# Antibody mutations at the surface of a YgiT-type zinc finger protein

The surface covered by this antibody Fv consisted mostly of β-strands, with hydrophobic side chains lying among charged ones and exposed backbone groups. It belonged to a bacterial YgiT-type zinc finger protein.

Target sequence: MVTTFPKETFIPEKVTYTIEVDGKLIVIENVPARVCLETGEQLFSAETVERIQQLIRNKQKPARVMEVPVFEFA

Starting antibody: VH: QVQLVQSGAEVKKPGASVKVSCKASGYTFTKHNIHWVRQAPGQGLEWMGYINPRLGTTNYHQNFKDRVTMTRDTSISTAYMELSRLRSDDTAVYYCARPLAANSLIPLMSPWGQGTTVTVSS VL: DIVMSQSPSSLSASVGDRVTITCKSSQSLYDSDFDLDALAWYQQKPGKSPKLLIYWASSRLSGVPDRFSGSGSGTDFTLTISSLQPEDFATYYCQQYYDDATFGQGTKLEIK

Modelled complex:
Amino acid sequence: MVTTFPKETFIPEKVTYTIEVDGKLIVIENVPARVCLETGEQLFSAETVERIQQLIRNKQKPARVMEVPVFEFA
Amino acid sequence: QVQLVQSGAEVKKPGASVKVSCKASGYTFTKHNIHWVRQAPGQGLEWMGYINPRLGTTNYHQNFKDRVTMTRDTSISTAYMELSRLRSDDTAVYYCARPLAANSLIPLMSPWGQGTTVTVSS
Amino acid sequence: DIVMSQSPSSLSASVGDRVTITCKSSQSLYDSDFDLDALAWYQQKPGKSPKLLIYWASSRLSGVPDRFSGSGSGTDFTLTISSLQPEDFATYYCQQYYDDATFGQGTKLEIK
Repeated sequence: MVTTFPKETFIPEKVTYTIEVDGKLIVIENVPARVCLETGEQLFSAETVERIQQLIRNKQKPARVMEVPVFEFA
Repeated sequence: QVQLVQSGAEVKKPGASVKVSCKASGYTFTKHNIHWVRQAPGQGLEWMGYINPRLGTTNYHQNFKDRVTMTRDTSISTAYMELSRLRSDDTAVYYCARPLAANSLIPLMSPWGQGTTVTVSS
Repeated sequence: DIVMSQSPSSLSASVGDRVTITCKSSQSLYDSDFDLDALAWYQQKPGKSPKLLIYWASSRLSGVPDRFSGSGSGTDFTLTISSLQPEDFATYYCQQYYDDATFGQGTKLEIK
């Protein structure tokens, strides 16, 4: 029986983070993360997580807004 | 394996436009931006901008903002760069390139396309 | 734009030599989110597209031989090849990614 452990390479990156809060999409750009090159997994520091939570909780004025089309499956 | 394959060489006259294609394979096309970089003969590399294939949004370098249009067709995993009002000093090899990491705004680029030679001559 | 200046513009060396290539930026590339410098090094052979070697000033991309090393911080950066191999004769570019992207003008490394 052979057990293999896939290689994971995490590099420092600036990513776009999207989250749904109260039915609204929020996009946060230039979020520091470490990203796995093999899987795309994102790791955020505690400081970064706290900052994201502050942006959401404080309902900070957005830098810009975009329209998102919504379709019915019919 | 991740690949970016570009359209073939073009010969154009001054004042014309050129549209170069870049077909991606081996990864989810919408998860990585596509950057465009050119290299004039005997010269270094010049970054032109990028497109976010998921959103269709673009960021152009100031030197190209008035003449470049970057688009994509997600149904065929293909990005496009169109440069209008061509001049002789637009003669260059045009590369597309992908950032290493998914969802990255950082232009650490691997892999690159093979390049498309555009020659502008009267 | 952040201007990237490389030196020398060209050099000749023999297989087995140790060479250094320098790159200076017009402003600091230090990123306080990571305590790292936003600088990459690429290799380009004639007729080929660039290949990424080094990112964040000193990290080697997987598959890049350990004879390639990057160092420096702030505005001053160095690529070192500790023992040149025949396949290392190429043009080398530094690139900043602190604000968009700009490349150095390149350093052509030729066989002596």

All structures and binding changes here came from a model's prediction of each variant's interface, not from measurement. Antibody residues are marked VH or VL and numbered sequentially along each chain. Each variant was compared with its parent, the best design up to that point.

## VH alanine 101 to valine and alanine 102 to serine

In CDR-H3, VH Ala101 rested against target Glu13 and Val35, while VH Ala102 grazed target Val15 and Val35. The variant came out behind in the prediction and was dropped. No reliable binding arrangement emerged, perhaps because space here was tight.

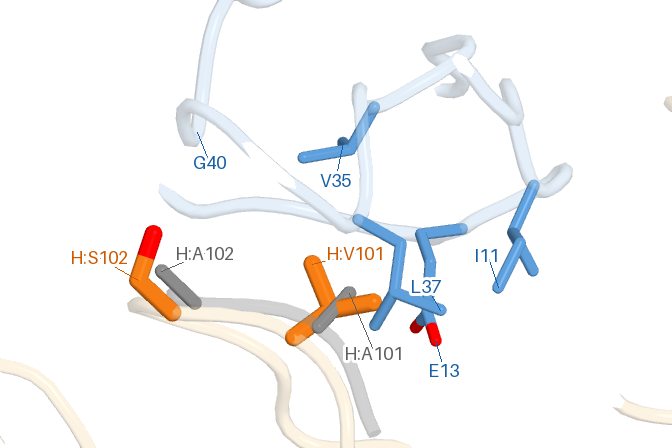
VH alanine 101 to valine and alanine 102 to serine, with old side chains gray, new ones orange, and target residues including Glu13 and Val35 blue. The close-ups each come from a single predicted structure, whose polar contacts are dashed; a bond that most other predictions lack is treated as absent in the text.

## VH asparagine 103 to histidine, VL phenylalanine 34 to arginine

VH Asn103 hydrogen-bonded backbone to backbone with target Thr16. VL Phe34, in CDR-L1, covered target Pro12, Glu13, Lys14, Pro32 and Ala33. Computed binding went down sharply, and the antibody could not be placed with confidence. Arginine may have suited the prolines and positive lysine poorly, although histidine could also have contributed.

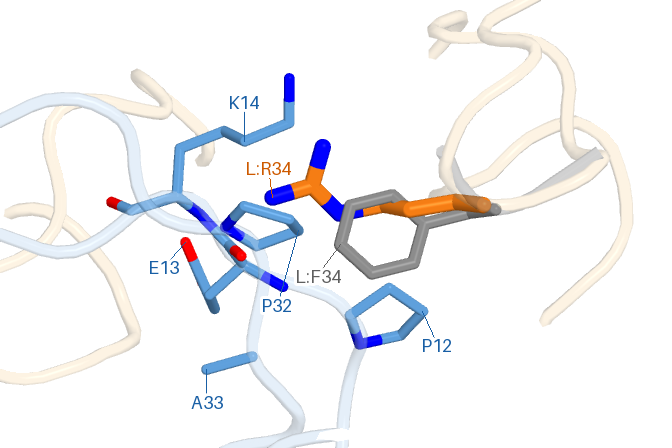
VL phenylalanine 34 to arginine, overlaid on the parent's pose near target Pro12, Lys14 and Pro32.

## VH leucine 100 to proline, VL phenylalanine 34 to leucine

VH Leu100 touched target Ile11, and VL Phe34 lay across target Pro12 and Pro32. The modelled interaction got weaker, leaving the new contacts uncertain. Leucine lacks a flat ring and proline restricts the backbone, so either might have disturbed the fit.

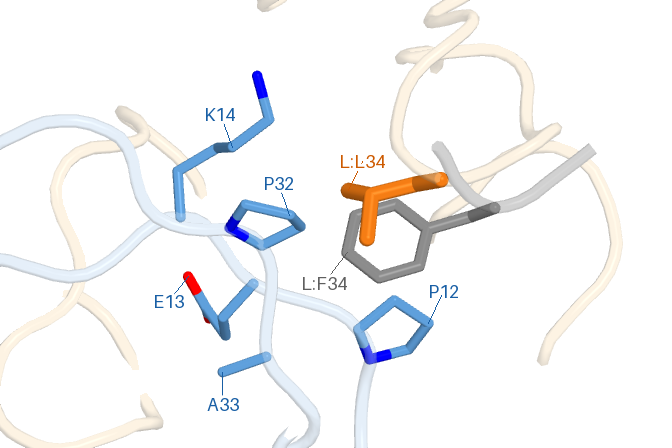
VL phenylalanine 34 to leucine beside target Pro12, Lys14 and Pro32.

## VH histidine 32 to tyrosine

VH His32, in CDR-H1, had no consistent contact with the target. The mutation was predicted to be harmless, but brought no advantage and was not kept. Tyrosine also stayed off the target, which probably explained the tolerance, though elsewhere VH Leu55 reached target Val27 and VH Leu105 reached target Val15.

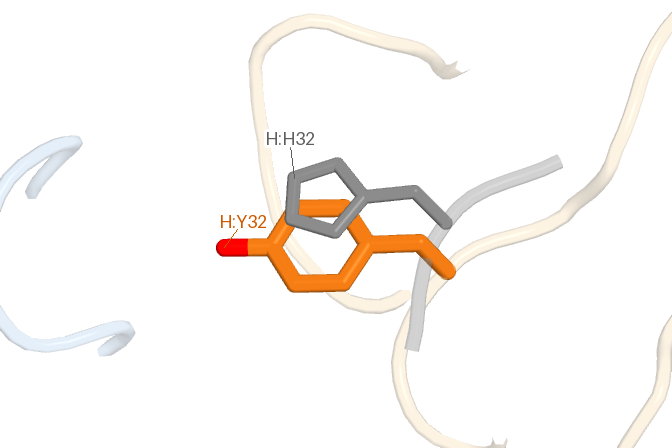
VH histidine 32 to tyrosine, with no target residue near enough to show.

## VH alanine 101 to arginine, VL phenylalanine 34 to tyrosine

The methyl group of VH Ala101 met target Glu13 and Val35, and VL Phe34 occupied the proline patch. This pair was predicted to destabilize the complex severely, and no dependable geometry was found. Tyrosine preserves the ring, so crowding by arginine seemed plausible, but the added hydroxyl could not be ruled out.

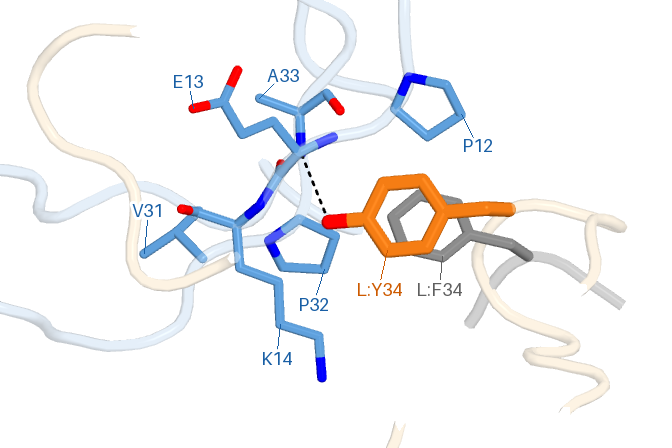
VL phenylalanine 34 to tyrosine near target Pro12, Pro32 and Ala33.

## VH leucine 55 to phenylalanine and leucine 105 to isoleucine

VH Leu55, in CDR-H2, leaned on target Met66. VH Leu105, in CDR-H3, touched target Glu29 and Asn30 and shared a backbone hydrogen bond with Lys14. Computed binding held about level, so the parent stayed. Phenylalanine still met Met66, while isoleucine kept the backbone bond and lay against Lys14 and Asn30. Similar hydrophobic groups apparently did similar work.

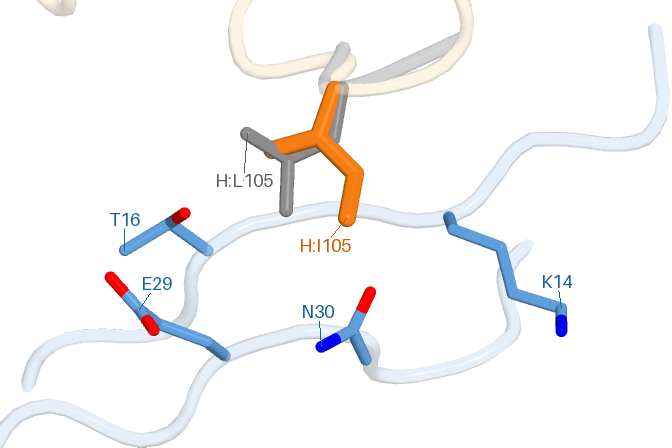
VH leucine 105 to isoleucine among target Lys14, Glu29 and Asn30.

## VH leucine 100 to valine, VL tryptophan 56 to threonine

VH Leu100 contacted target Ile11. VL Trp56, in CDR-L2, lay against target Pro12 and hydrogen-bonded to its backbone. The variant fell far behind in the prediction, with no trustworthy placement. Both replacements were shorter and may have failed to reach the strand.

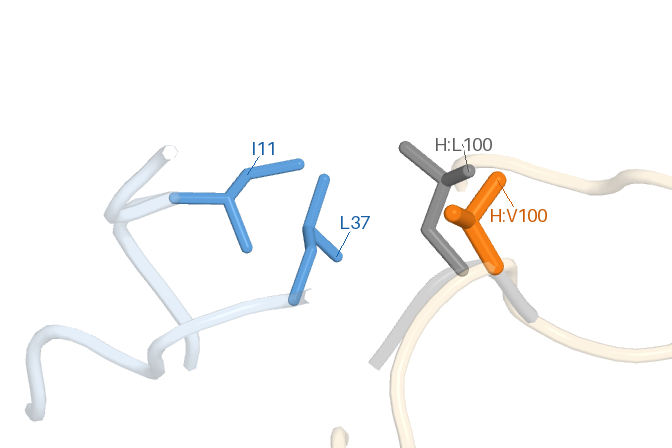
VH leucine 100 to valine near target Ile11 and Leu37.

## VH isoleucine 106 to leucine, VL alanine 101 to serine

VH Ile106 sat against target Glu13 and Lys14, whereas VL Ala101, in CDR-L3, made no lasting target contact. The modelled interaction got stronger, and this variant became the parent.

Leucine kept the same partners, and serine stayed off the target. Elsewhere, VH Arg54 gained a hydrogen bond to target Thr18, and VH Leu105 met target Val15. Moving the branch point at VH position 106 may have let CDR-H3 settle better, but neither mutation was tested alone.

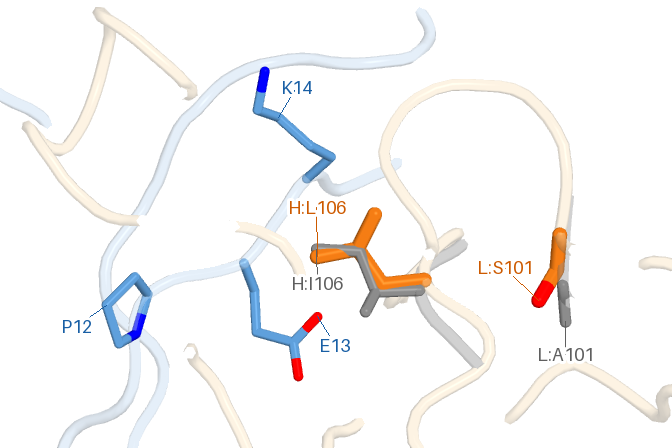
VH isoleucine 106 to leucine and VL alanine 101 to serine, with target Pro12, Glu13 and Lys14.

## VH leucine 55 to serine

In the new parent, VH Leu55 touched target Val27 and Met66. Predicted binding was essentially unchanged, and serine was not adopted. It made no steady contact itself. Hydrogen bonds from VH Arg54 to target Thr18 and VH Asn103 to target Thr16 also vanished, as did contact between VH Leu105 and target Glu29. The contacts did not explain why these losses cost so little.

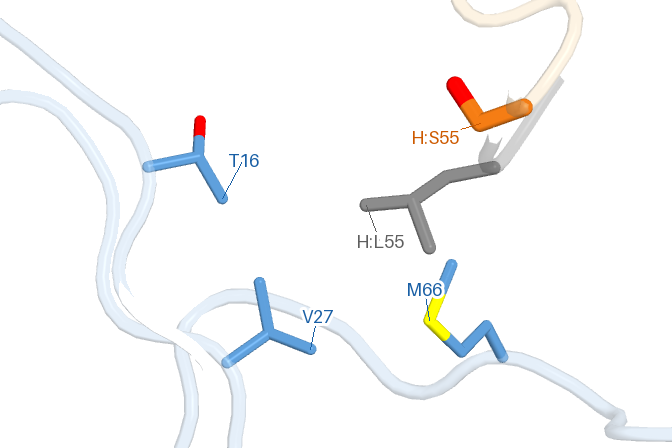
VH leucine 55 to serine beside target Thr16, Val27 and Met66.

## VH leucine 105 to tryptophan, VL phenylalanine 34 to glutamine

VH Leu105 nestled among target Lys14, Val15, Glu29 and Asn30, while VL Phe34 covered the prolines. Together the mutations were predicted to be very harmful, and the binding mode was unresolved. Tryptophan may have been too bulky, or glutamine too polar.

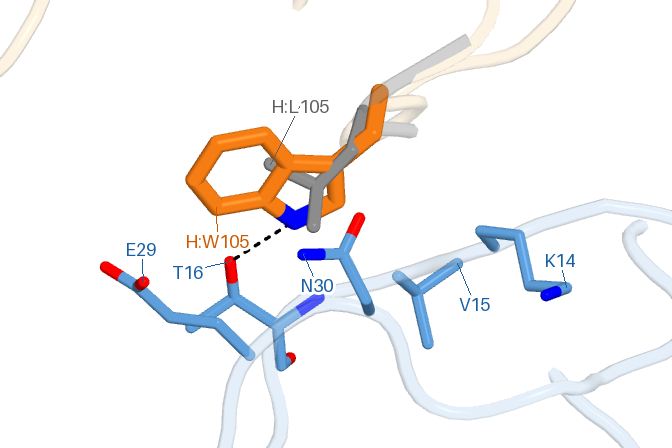
VH leucine 105 to tryptophan near target Lys14, Val15, Glu29 and Asn30.

## VH leucine 105 to histidine, VL phenylalanine 34 to arginine

Both original side chains touched target Lys14. Computed binding dropped steeply, without a credible arrangement of the complex. Arginine had now fared badly alongside two different mutations, suggesting, without proving, that it was a poor substitute for the ring.

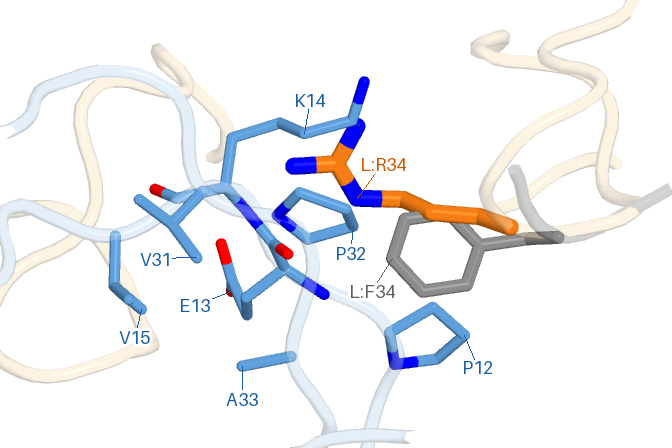
VL phenylalanine 34 to arginine, superimposed on the parent's pose beside target Pro12, Lys14 and Pro32.

## VL tyrosine 55 to asparagine and serine 62 to isoleucine

The framework residue VL Tyr55 rested on target Ile11, and VL Ser62 hydrogen-bonded to target Lys7. The pair was predicted to destabilize the complex. Asparagine lost steady contact, and isoleucine only brushed target Thr9 and Glu38. Losing the aromatic cover, the hydrogen bond or both was the likely cause.

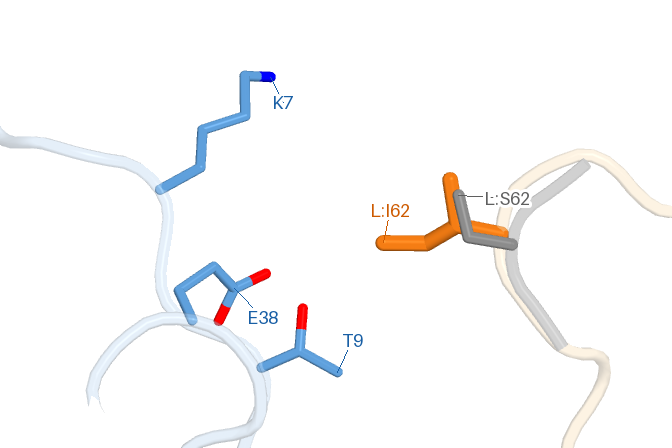
VL serine 62 to isoleucine with target Lys7, Thr9 and Glu38.

## VH alanine 102 to valine, VL phenylalanine 34 to aspartate

VH Ala102 lightly contacted target Val15, Val35, Gly40 and Gln42, and VL Phe34 spanned its usual patch. The modelled interaction became much weaker, and the new contacts could not be assigned. Burying a charge against prolines is generally costly, and valine might also have crowded its neighbours.

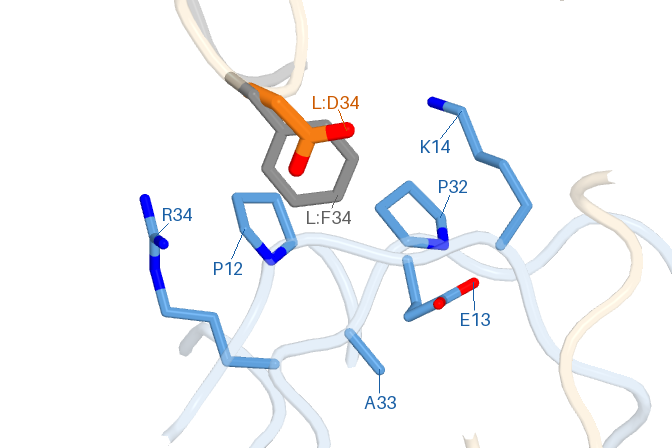
VL phenylalanine 34 to aspartate near target Pro12, Lys14 and Pro32.

## VH leucine 55 to tryptophan and leucine 106 to lysine

VH Leu55 met target Val27 and Met66, while VH Leu106 lay along target Glu13 and Lys14. This variant came out far behind in the prediction. Tryptophan found no steady partner, and lysine retained only Glu13. VH Leu100 gained contact with target Leu37, but contacts with target Thr18, Val15 and Ala33 were lost elsewhere. Repulsion between the new lysine and target Lys14 was one possible cause, and tryptophan's bulk another.

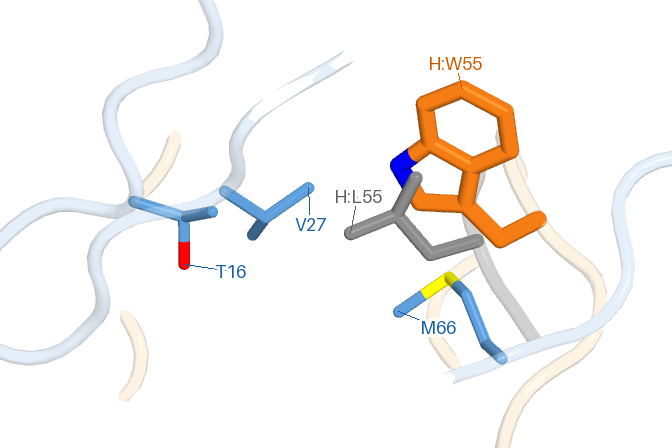
VH leucine 55 to tryptophan beside target Thr16, Val27 and Met66.

## VH leucine 105 to threonine

Besides its backbone bond to target Lys14, VH Leu105 pressed against that residue and target Val15, Glu29 and Asn30. Computed binding went up, and the mutation was kept.

Threonine preserved the backbone pairing and added hydrogen bonds to the Lys14 backbone and to Asn30. VH Asn103 also gained a hydrogen bond to target Gln42, while VH Leu100 left target Ile11. The small hydroxyl-bearing side chain probably satisfied polar groups that leucine could only cover.

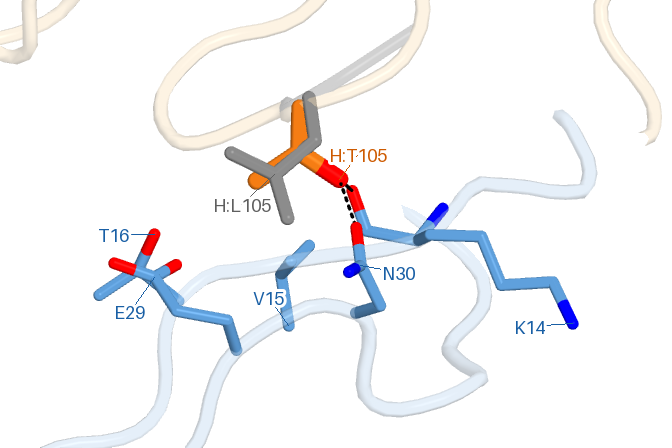
VH leucine 105 to threonine among target Lys14, Val15, Glu29 and Asn30.

## The resulting antibody

The best design carried VH isoleucine 106 to leucine, VL alanine 101 to serine and VH leucine 105 to threonine. It came out far ahead of the starting antibody in the prediction, with moderate confidence in its interface.

Final sequence: VH: QVQLVQSGAEVKKPGASVKVSCKASGYTFTKHNIHWVRQAPGQGLEWMGYINPRLGTTNYHQNFKDRVTMTRDTSISTAYMELSRLRSDDTAVYYCARPLAANSTLPLMSPWGQGTTVTVSS VL: DIVMSQSPSSLSASVGDRVTITCKSSQSLYDSDFDLDALAWYQQKPGKSPKLLIYWASSRLSGVPDRFSGSGSGTDFTLTISSLQPEDFATYYCQQYYDDSTFGQGTKLEIK

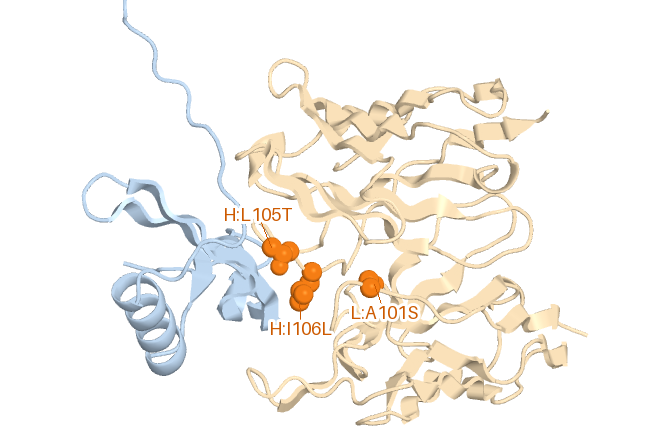
The whole final complex, with the target pale blue, the antibody pale orange and the mutated side chains as orange spheres.

## What this target wants from a binder

The predictions favored a CDR-H3 that paired with the target strand through backbone bonds from VH Asn103 to target Thr16 and VH Thr105 to target Lys14. Threonine's small polar side chain gave the only gain traced to a single mutation. Nearby, the favored design had VH Ser104 bonding to target Glu13, an uncharged leucine at VH 106, and small alanines at VH 101 and 102.

On VL, the predictions favored aromatic cover: Phe34 over target Pro12 and Pro32, Trp56 on target Pro12, and Tyr55 on target Ile11. VL Asp31 and Asp33, never varied, formed salt bridges with target Lys14. VH positions 32 and 55 tolerated some substitution without benefit.

The predictions argued against replacing those VL aromatics, enlarging the VH alanines, or placing a large ring at VH 105 or a positive charge at VH 106, though each warning rested on paired mutations.